Student: A phenylalanine in one of the target's loops meets both a loop and the helices of this minibinder. What are we looking at?

Tutor: A DUF7659 family protein from Vibrio. Every structure and outcome here is a model's prediction, with no binding measurements behind it.

Student: Here is the target: MKYLSDYTNDAMSTLFEKTGTFFAFSQEQFQEQAKEKAKYVSCGNGMYCQSEHIETLKTEYPTIIKNARELDLKENGESAIIRRELFNHECFYTNDIEEVVERLEPYGISEESIFNKFKEIRSKEDV

And the starting binder, our first baseline: NPPLFDPYDLPAYNPEEVGENVDFEAQPTAFAREFLRENAGKGLSPRELVDKYREAFFRYVANQ

Modelled complex:
């Protein structure tokens, strides 16, 4: 079973290379990675991007994440994704599906579908 | 509780903060702050810390 990051890593690395984007938490780390004479903007979370490429980063980043969710759905299907998340978030131990509901909202997967799958697994697998 | 990362706008975007004018002492977002706290005292070189953060960040944003 793949995680969503398995669908995004190569595309994100390519986008970072294309936009001159890197992480730094000190002046030394910044200077080691910054190209001479290039201008950078801070994007938060220790992320810096070449000023001339910031619009490319802003445009392509959300698309990479959206496409990854679509691939996840296409390759795995809704039922398998719900099962994966229910176990990853220990929902059968806590008896609480709310984090999975939040995680799967961007997939367009309803709370009703998640709850129905939760009940099905609990009944059939004695969890 | 504000979102940790907005897919349609970059968090903490500051067009006036460029190159040598960057305030590296500014408190990072919750994700970055927690990562730095969890890895404090592990003896990582500056490069090792950044490389590990890149991997964690890619996983983090994929799971938003």
């Amino acid at each position: 079973m793949k995680y969503l990051s398995d669908y995004t890593n190569d595309a994100m690395s390519t986008l970072f290379e294309k936009t001159g984007t890197f992480f730094a938490f000190s002046q030394e780390q910044f200077q080691e990675q910054a190209k001479e004479k290039a201008k950078y903007v801070s994007c938060g979370n220790g992320m810096y991007c070449q000023s001339e490429h910031i619009e490319t980063l802003k445009t392509e980043y959300p698309t990479i994440i959206k496409n990854a969710r679509e691939l996840d759905l296409k390759e795995n299907g809704e039922s398998a994704i719900i099962r994966r998340e229910l176990f990853n978030h220990e929902c059968f131990y806590t008896n609480d599906i709310e984090e999975v509901v939040e995680r799967l909202e961007p997939y367009g997967i309803s709370e009703e579908s998640i709850f129905n799958k939760f009940k099905e697994i609990r009944s059939k697998e004695d969890v | 509780n504000p979102p940790l990362f907005d897919p349609y706008d970059l968090p903490a975007y500051n067009p006036e903060e460029v190159g040598e004018n960057v305030d590296f002492e500014a408190q990072p977002t919750a994700f970055a702050r927690e990562f730095l706290r969890e890895n404090a005292g592990k003896g990582l070189s500056p490069r090792e810390l950044v490389d590990k953060y890149r991997e964690a960040f890619f996983r983090y944003v994929a799971n938003q």

What does E20Y+Y53V do?

Tutor: It is predicted to be deleterious, and the binder cannot be placed reliably. Binder Glu20 only grazed the target, but Tyr53 lay against target Phe23 and Phe25 and hydrogen-bonded to the Asn45 backbone. Valine lacks that ring and hydroxyl, a plausible cause.

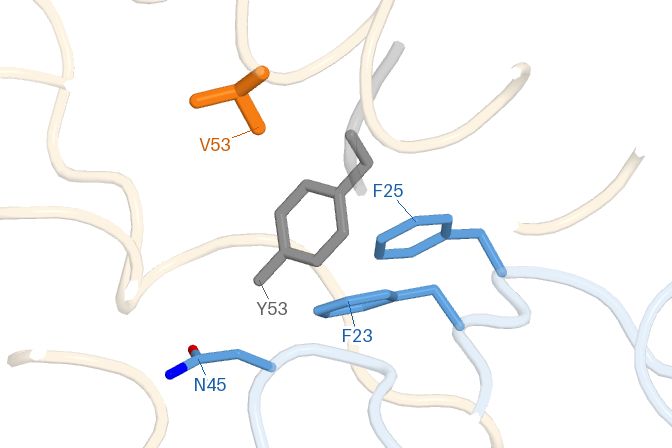
Y53V near target Phe23, Phe25 and Asn45, with the old side chain gray, the new one orange and the target blue. The close-ups each come from a single predicted structure, whose polar contacts are dashed; the text counts only contacts that most of the models share.

Student: And L4I+V22I+F57D?

Tutor: Predicted affinity falls, again with an uncertain placement. Binder Phe57 covered target Phe23, Asn45 and Met47. Burying a charged aspartate there is probably costly, though the isoleucines may contribute.

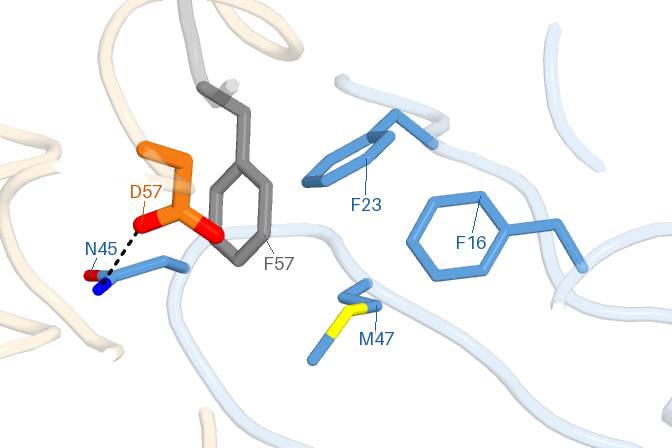
F57D beside target Phe23, Asn45 and Met47.

Student: What about Y13F+N14T?

Tutor: It scores far above the start and becomes the baseline. The binder shifts: its residue 13, formerly against target Val41 and Ile54, now nestles among Phe30, Tyr40, Val41 and Tyr48 and hydrogen-bonds to Tyr40, backbone to backbone. Binder Thr14 reaches target Lys39. Shedding the hydroxyl may suit this aromatic pocket, but the two edits aren't separated.

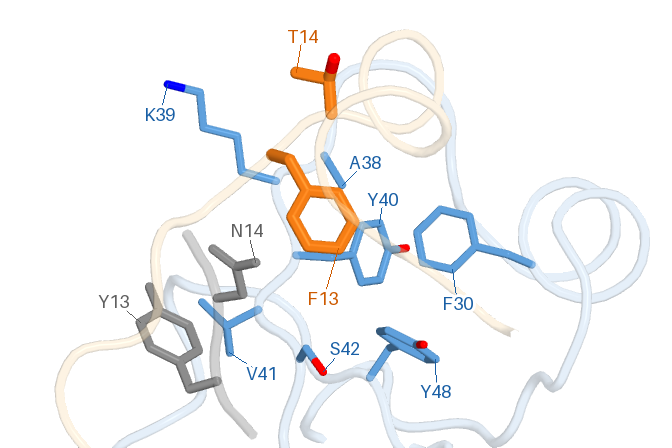
Y13F+N14T near target Phe30, Lys39, Tyr40 and Tyr48, with the old binder overlaid on the new pose.

Student: How does T14S+F24L fare?

Tutor: It is predicted to destabilize the complex severely, leaving no trustworthy pose. Binder Phe24 spanned target Ala24 through Gln27, plus Phe30 and Tyr48, while Thr14 touched target Lys39. Both replacements are smaller, so either could loosen the fit.

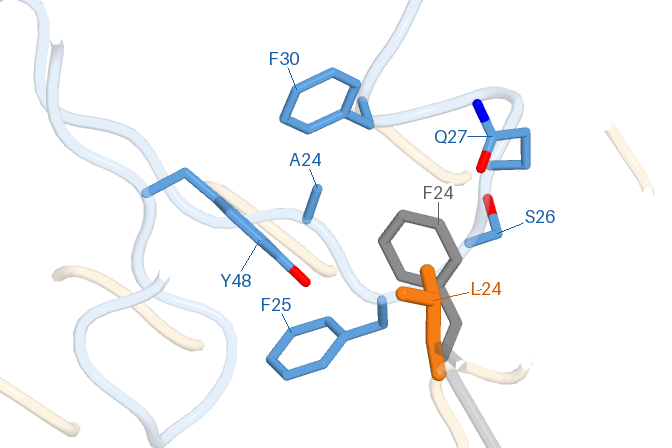
F24L near target Phe25, Gln27, Phe30 and Tyr48.

Student: And Y8L+F24H+P46N?

Tutor: That is expected to hurt. Binder Leu8 stays marginal, and Asn46 forms hydrogen bonds with target Glu28, Gln29 and Glu32. However, binder His24 holds no lasting contact, suggesting that this more polar ring suits the aromatic patch poorly.

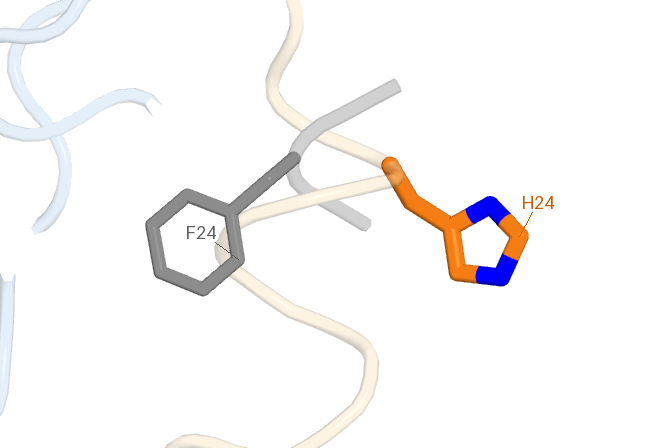
F24H, with the old binder overlaid on the new pose and no target residue close enough to draw.

Student: What happens with P7F+V50L?

Tutor: Predicted affinity rises, and both edits enter the baseline. Binder Pro7 had no consistent partner, whereas Phe7 rests on target Ile54 and Lys58. Binder Leu50 keeps target Phe23 and Gln29 and extends to Phe25. Each plausibly buries more nonpolar surface.

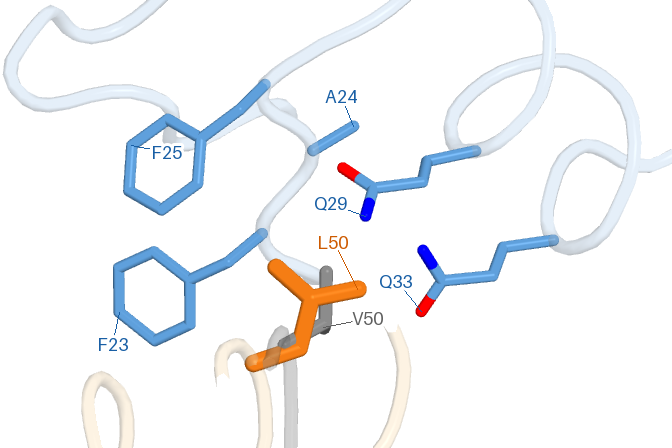
V50L beside target Phe23, Phe25 and Gln29.

Student: And P11E+P15A+F24L?

Tutor: It scores below the baseline. Binder Glu11 remains peripheral. Ala15 keeps its backbone bond to target Gln31 but gives up proline's contacts with Phe30, Ala34, Glu36 and Tyr40. Binder Leu24 lets go of target Phe25 and Gln27. Either loss could matter.

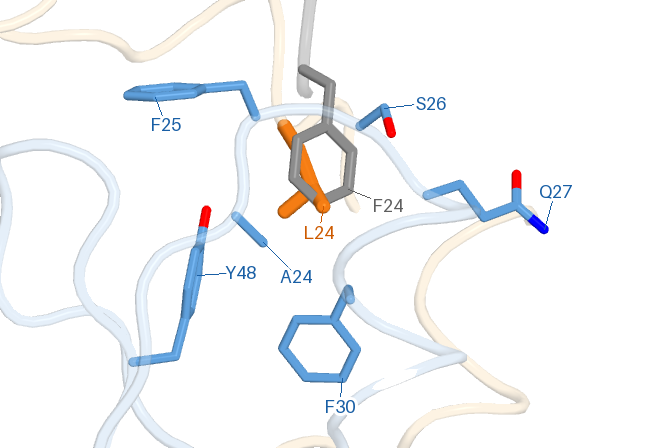
F24L with target Phe25, Ser26, Gln27 and Phe30.

Student: What about L4A+F24P?

Tutor: It is predicted to be neutral, so the baseline stands. Binder Pro24 retains target Phe25, Ser26 and Gln27 but loses Phe30 and Tyr48. Binder residue 4 trades target Tyr61 for a backbone bond to Asn45, and binder Phe7 gains target Leu57 and Tyr61. Those gains may compensate, so an aromatic at 24 seems dispensable in this setting.

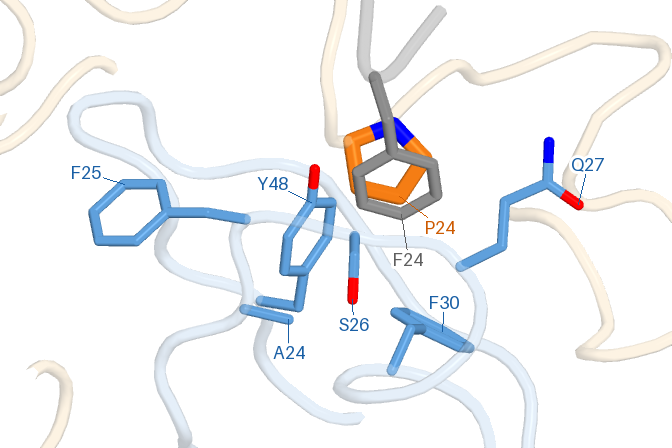
F24P beside target Phe25, Ser26 and Gln27.

Student: And F5I+F24L+A32K?

Tutor: Predicted affinity falls sharply. The pose moves, binder Ile5 loses phenylalanine's hold on target Met47 and Leu57, and binder Leu24 retains only target Phe25. Binder Lys32 settles against target Phe25 and Asn45, apparently too little to offset the two lost rings.

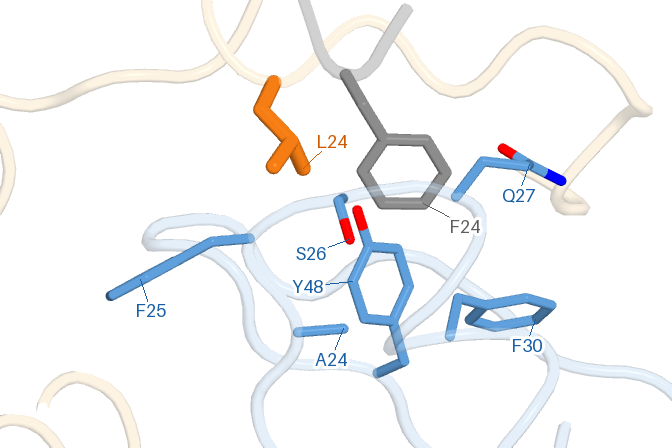
F24L near target Phe25, Phe30 and Tyr48.

Student: How about D9N+P11R+T29S?

Tutor: This design is predicted to be beneficial and becomes the baseline. Binder Asn9 still has no regular partner, Arg11 merely brushes the target, and Ser29 preserves threonine's hydrogen bond to target Asn45. The binder's charge becomes less negative, but the contacts don't explain the gain.

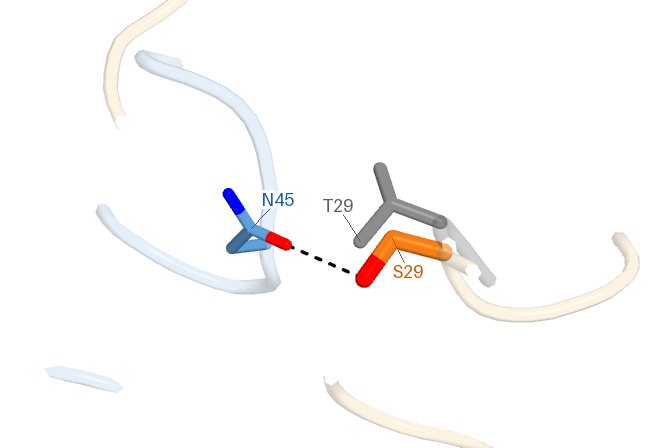
T29S next to target Asn45.

Student: And F5I+F24L+N63E?

Tutor: It is expected to hurt. Binder Ile5 keeps target Met47 and Tyr61 but misses Leu57, and binder Leu24 holds only target Phe30 and Tyr48. Binder residue 63 still bonds to target Arg103 through its backbone, so reduced packing seems the likelier cause.

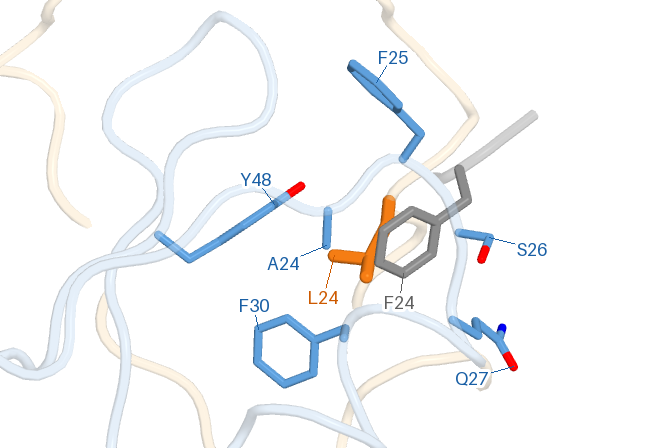
F24L alongside target Gln27, Phe30 and Tyr48.

Student: What does F24L+V61L give?

Tutor: A fall in predicted affinity. Binder Leu24 again leaves the target's Phe25–Gln27 loop, while binder Leu61 stays on target Tyr61 and swaps Ile65 for Met12. Leucine at 24 is the recurring suspect, though it always comes with other edits.

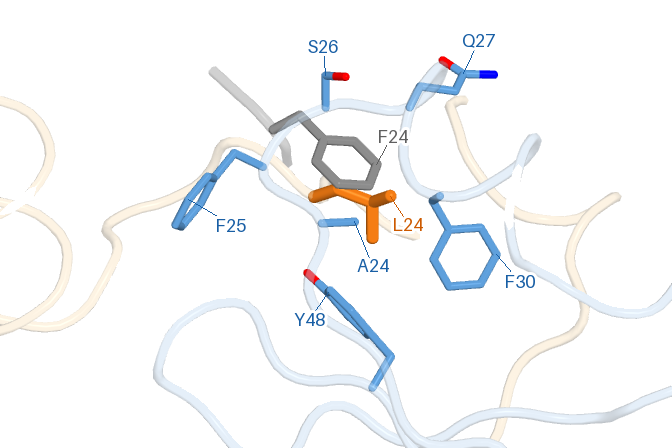
F24L near target Phe25, Ser26, Phe30 and Tyr48.

Student: And L4P+P15A+F24L?

Tutor: It is predicted to destabilize the complex. Binder Pro4 preserves the backbone bond to target Asn45, but binder Ala15 loses target Ala34, and binder Leu24 withdraws from the same loop. Less buried surface could account for it.

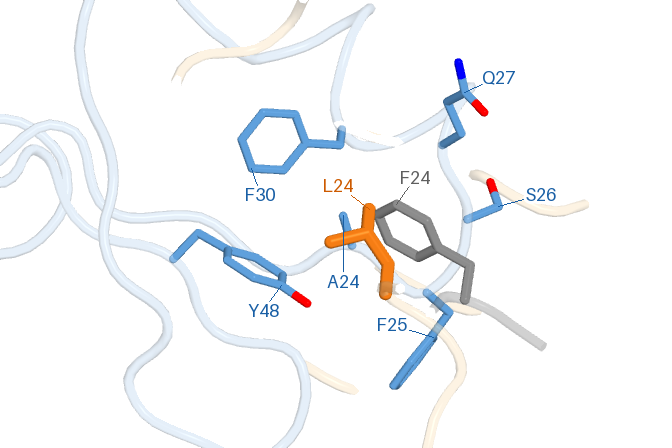
F24L amid target Phe25, Gln27, Phe30 and Tyr48.

Student: What about F13L+R59M?

Tutor: The pair scores below the baseline. Binder Met59 touches target Ser5, as arginine did. Binder Leu13 keeps the backbone bond to target Tyr40 but loses its packing against Phe30, Tyr40, Val41 and Tyr48, suggesting leucine underfills that pocket.

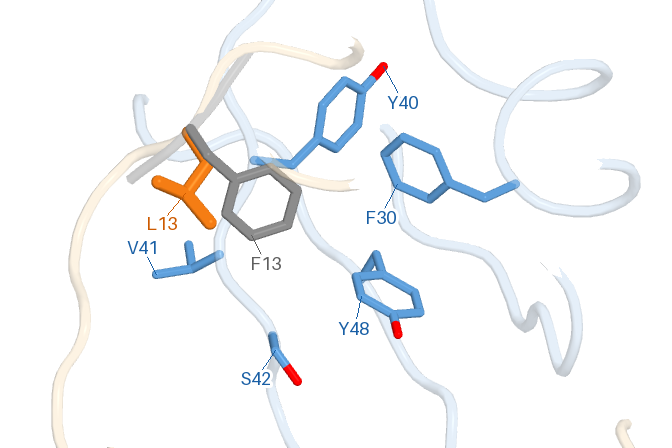
F13L among target Phe30, Tyr40, Val41 and Tyr48.

Student: And L4Y+P15Y+F58M?

Tutor: It is predicted to be strongly deleterious. Binder Tyr4 exchanges the bond to target Asn45 for contact with Tyr61. Binder Tyr15 leaves target Phe30 for Gln31 and Glu36, keeping Ala34, and binder Met58 loses target Ser13. These changes don't readily explain so large a drop.

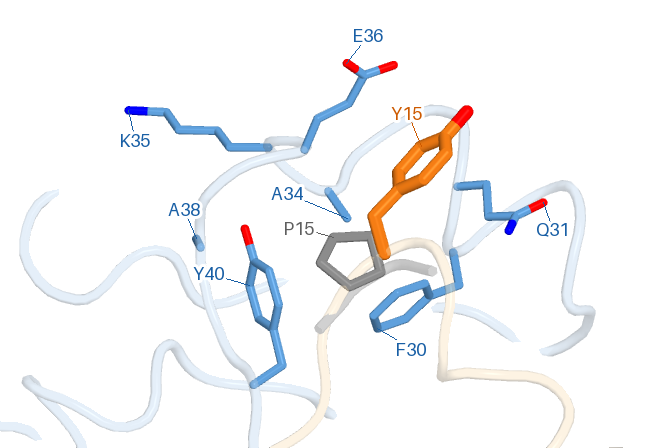
P15Y near target Phe30, Gln31, Ala34 and Glu36.

Student: How does F13L+L50V+Y53F do?

Tutor: Predicted affinity drops steeply. Binder Leu13 again loses its pocket contacts, and Val50 falls short of target Phe25. Binder Phe53 still meets target Phe23 and Phe25 but lacks the hydroxyl to bond with the Asn45 backbone. These losses probably add up.

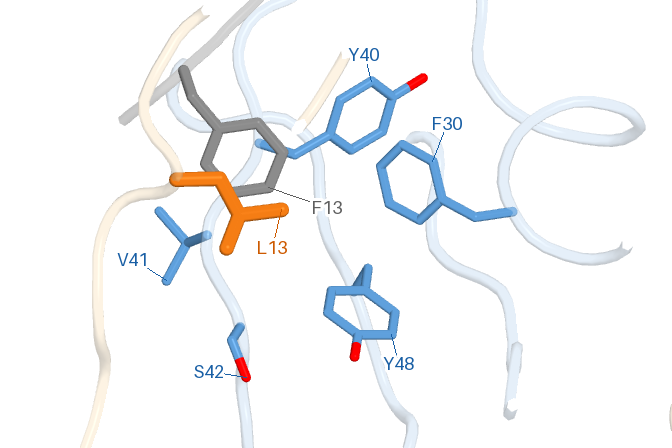
F13L beside target Phe30, Tyr40, Val41 and Tyr48.

Student: Which design is best overall?

Tutor: The one carrying P7F+D9N+P11R+Y13F+N14T+T29S+V50L. It scores far above the start, with a confidently modelled interface.

Its sequence is: NPPLFDFYNLRAFTPEEVGENVDFEAQPSAFAREFLRENAGKGLSPRELLDKYREAFFRYVANQ

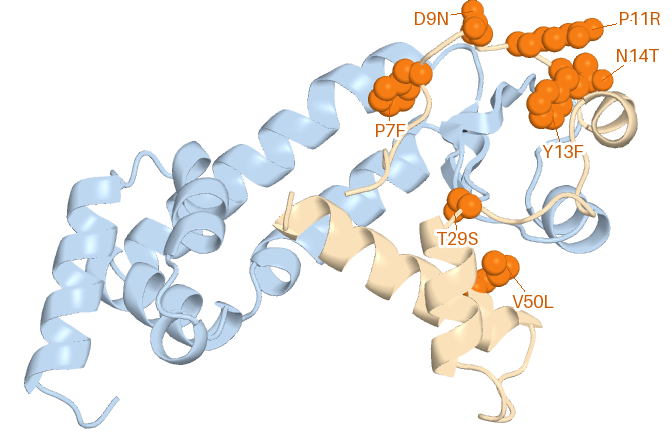
The final complex, with the target pale blue, the binder pale orange and side chains that differ from the start as orange spheres.

Student: So what does this target want?

Tutor: The predictions favor broad nonpolar coverage. In the binder's loops, that means Phe13 in the pocket around target Phe30 and Tyr48, Phe24 spanning that patch and the Phe25 loop, and Phe5 and Phe7 along the target helix bearing Leu57 and Tyr61. Compact Pro15 fits against target Phe30 and Ala34.

From the binder's last helix, they favor Leu50, Tyr53 and Phe57 around target Phe23, with Phe58 against Met12 and Phe16. Hydroxyls at binder positions 29 and 53 can hydrogen-bond to target Asn45.

They argue against leucine at binder position 13, leucine or histidine at 24, isoleucine at 5, alanine or tyrosine at 15, losing the tyrosine at 53 and a charge at 57. Since every design combines edits, each of these preferences remains an inference.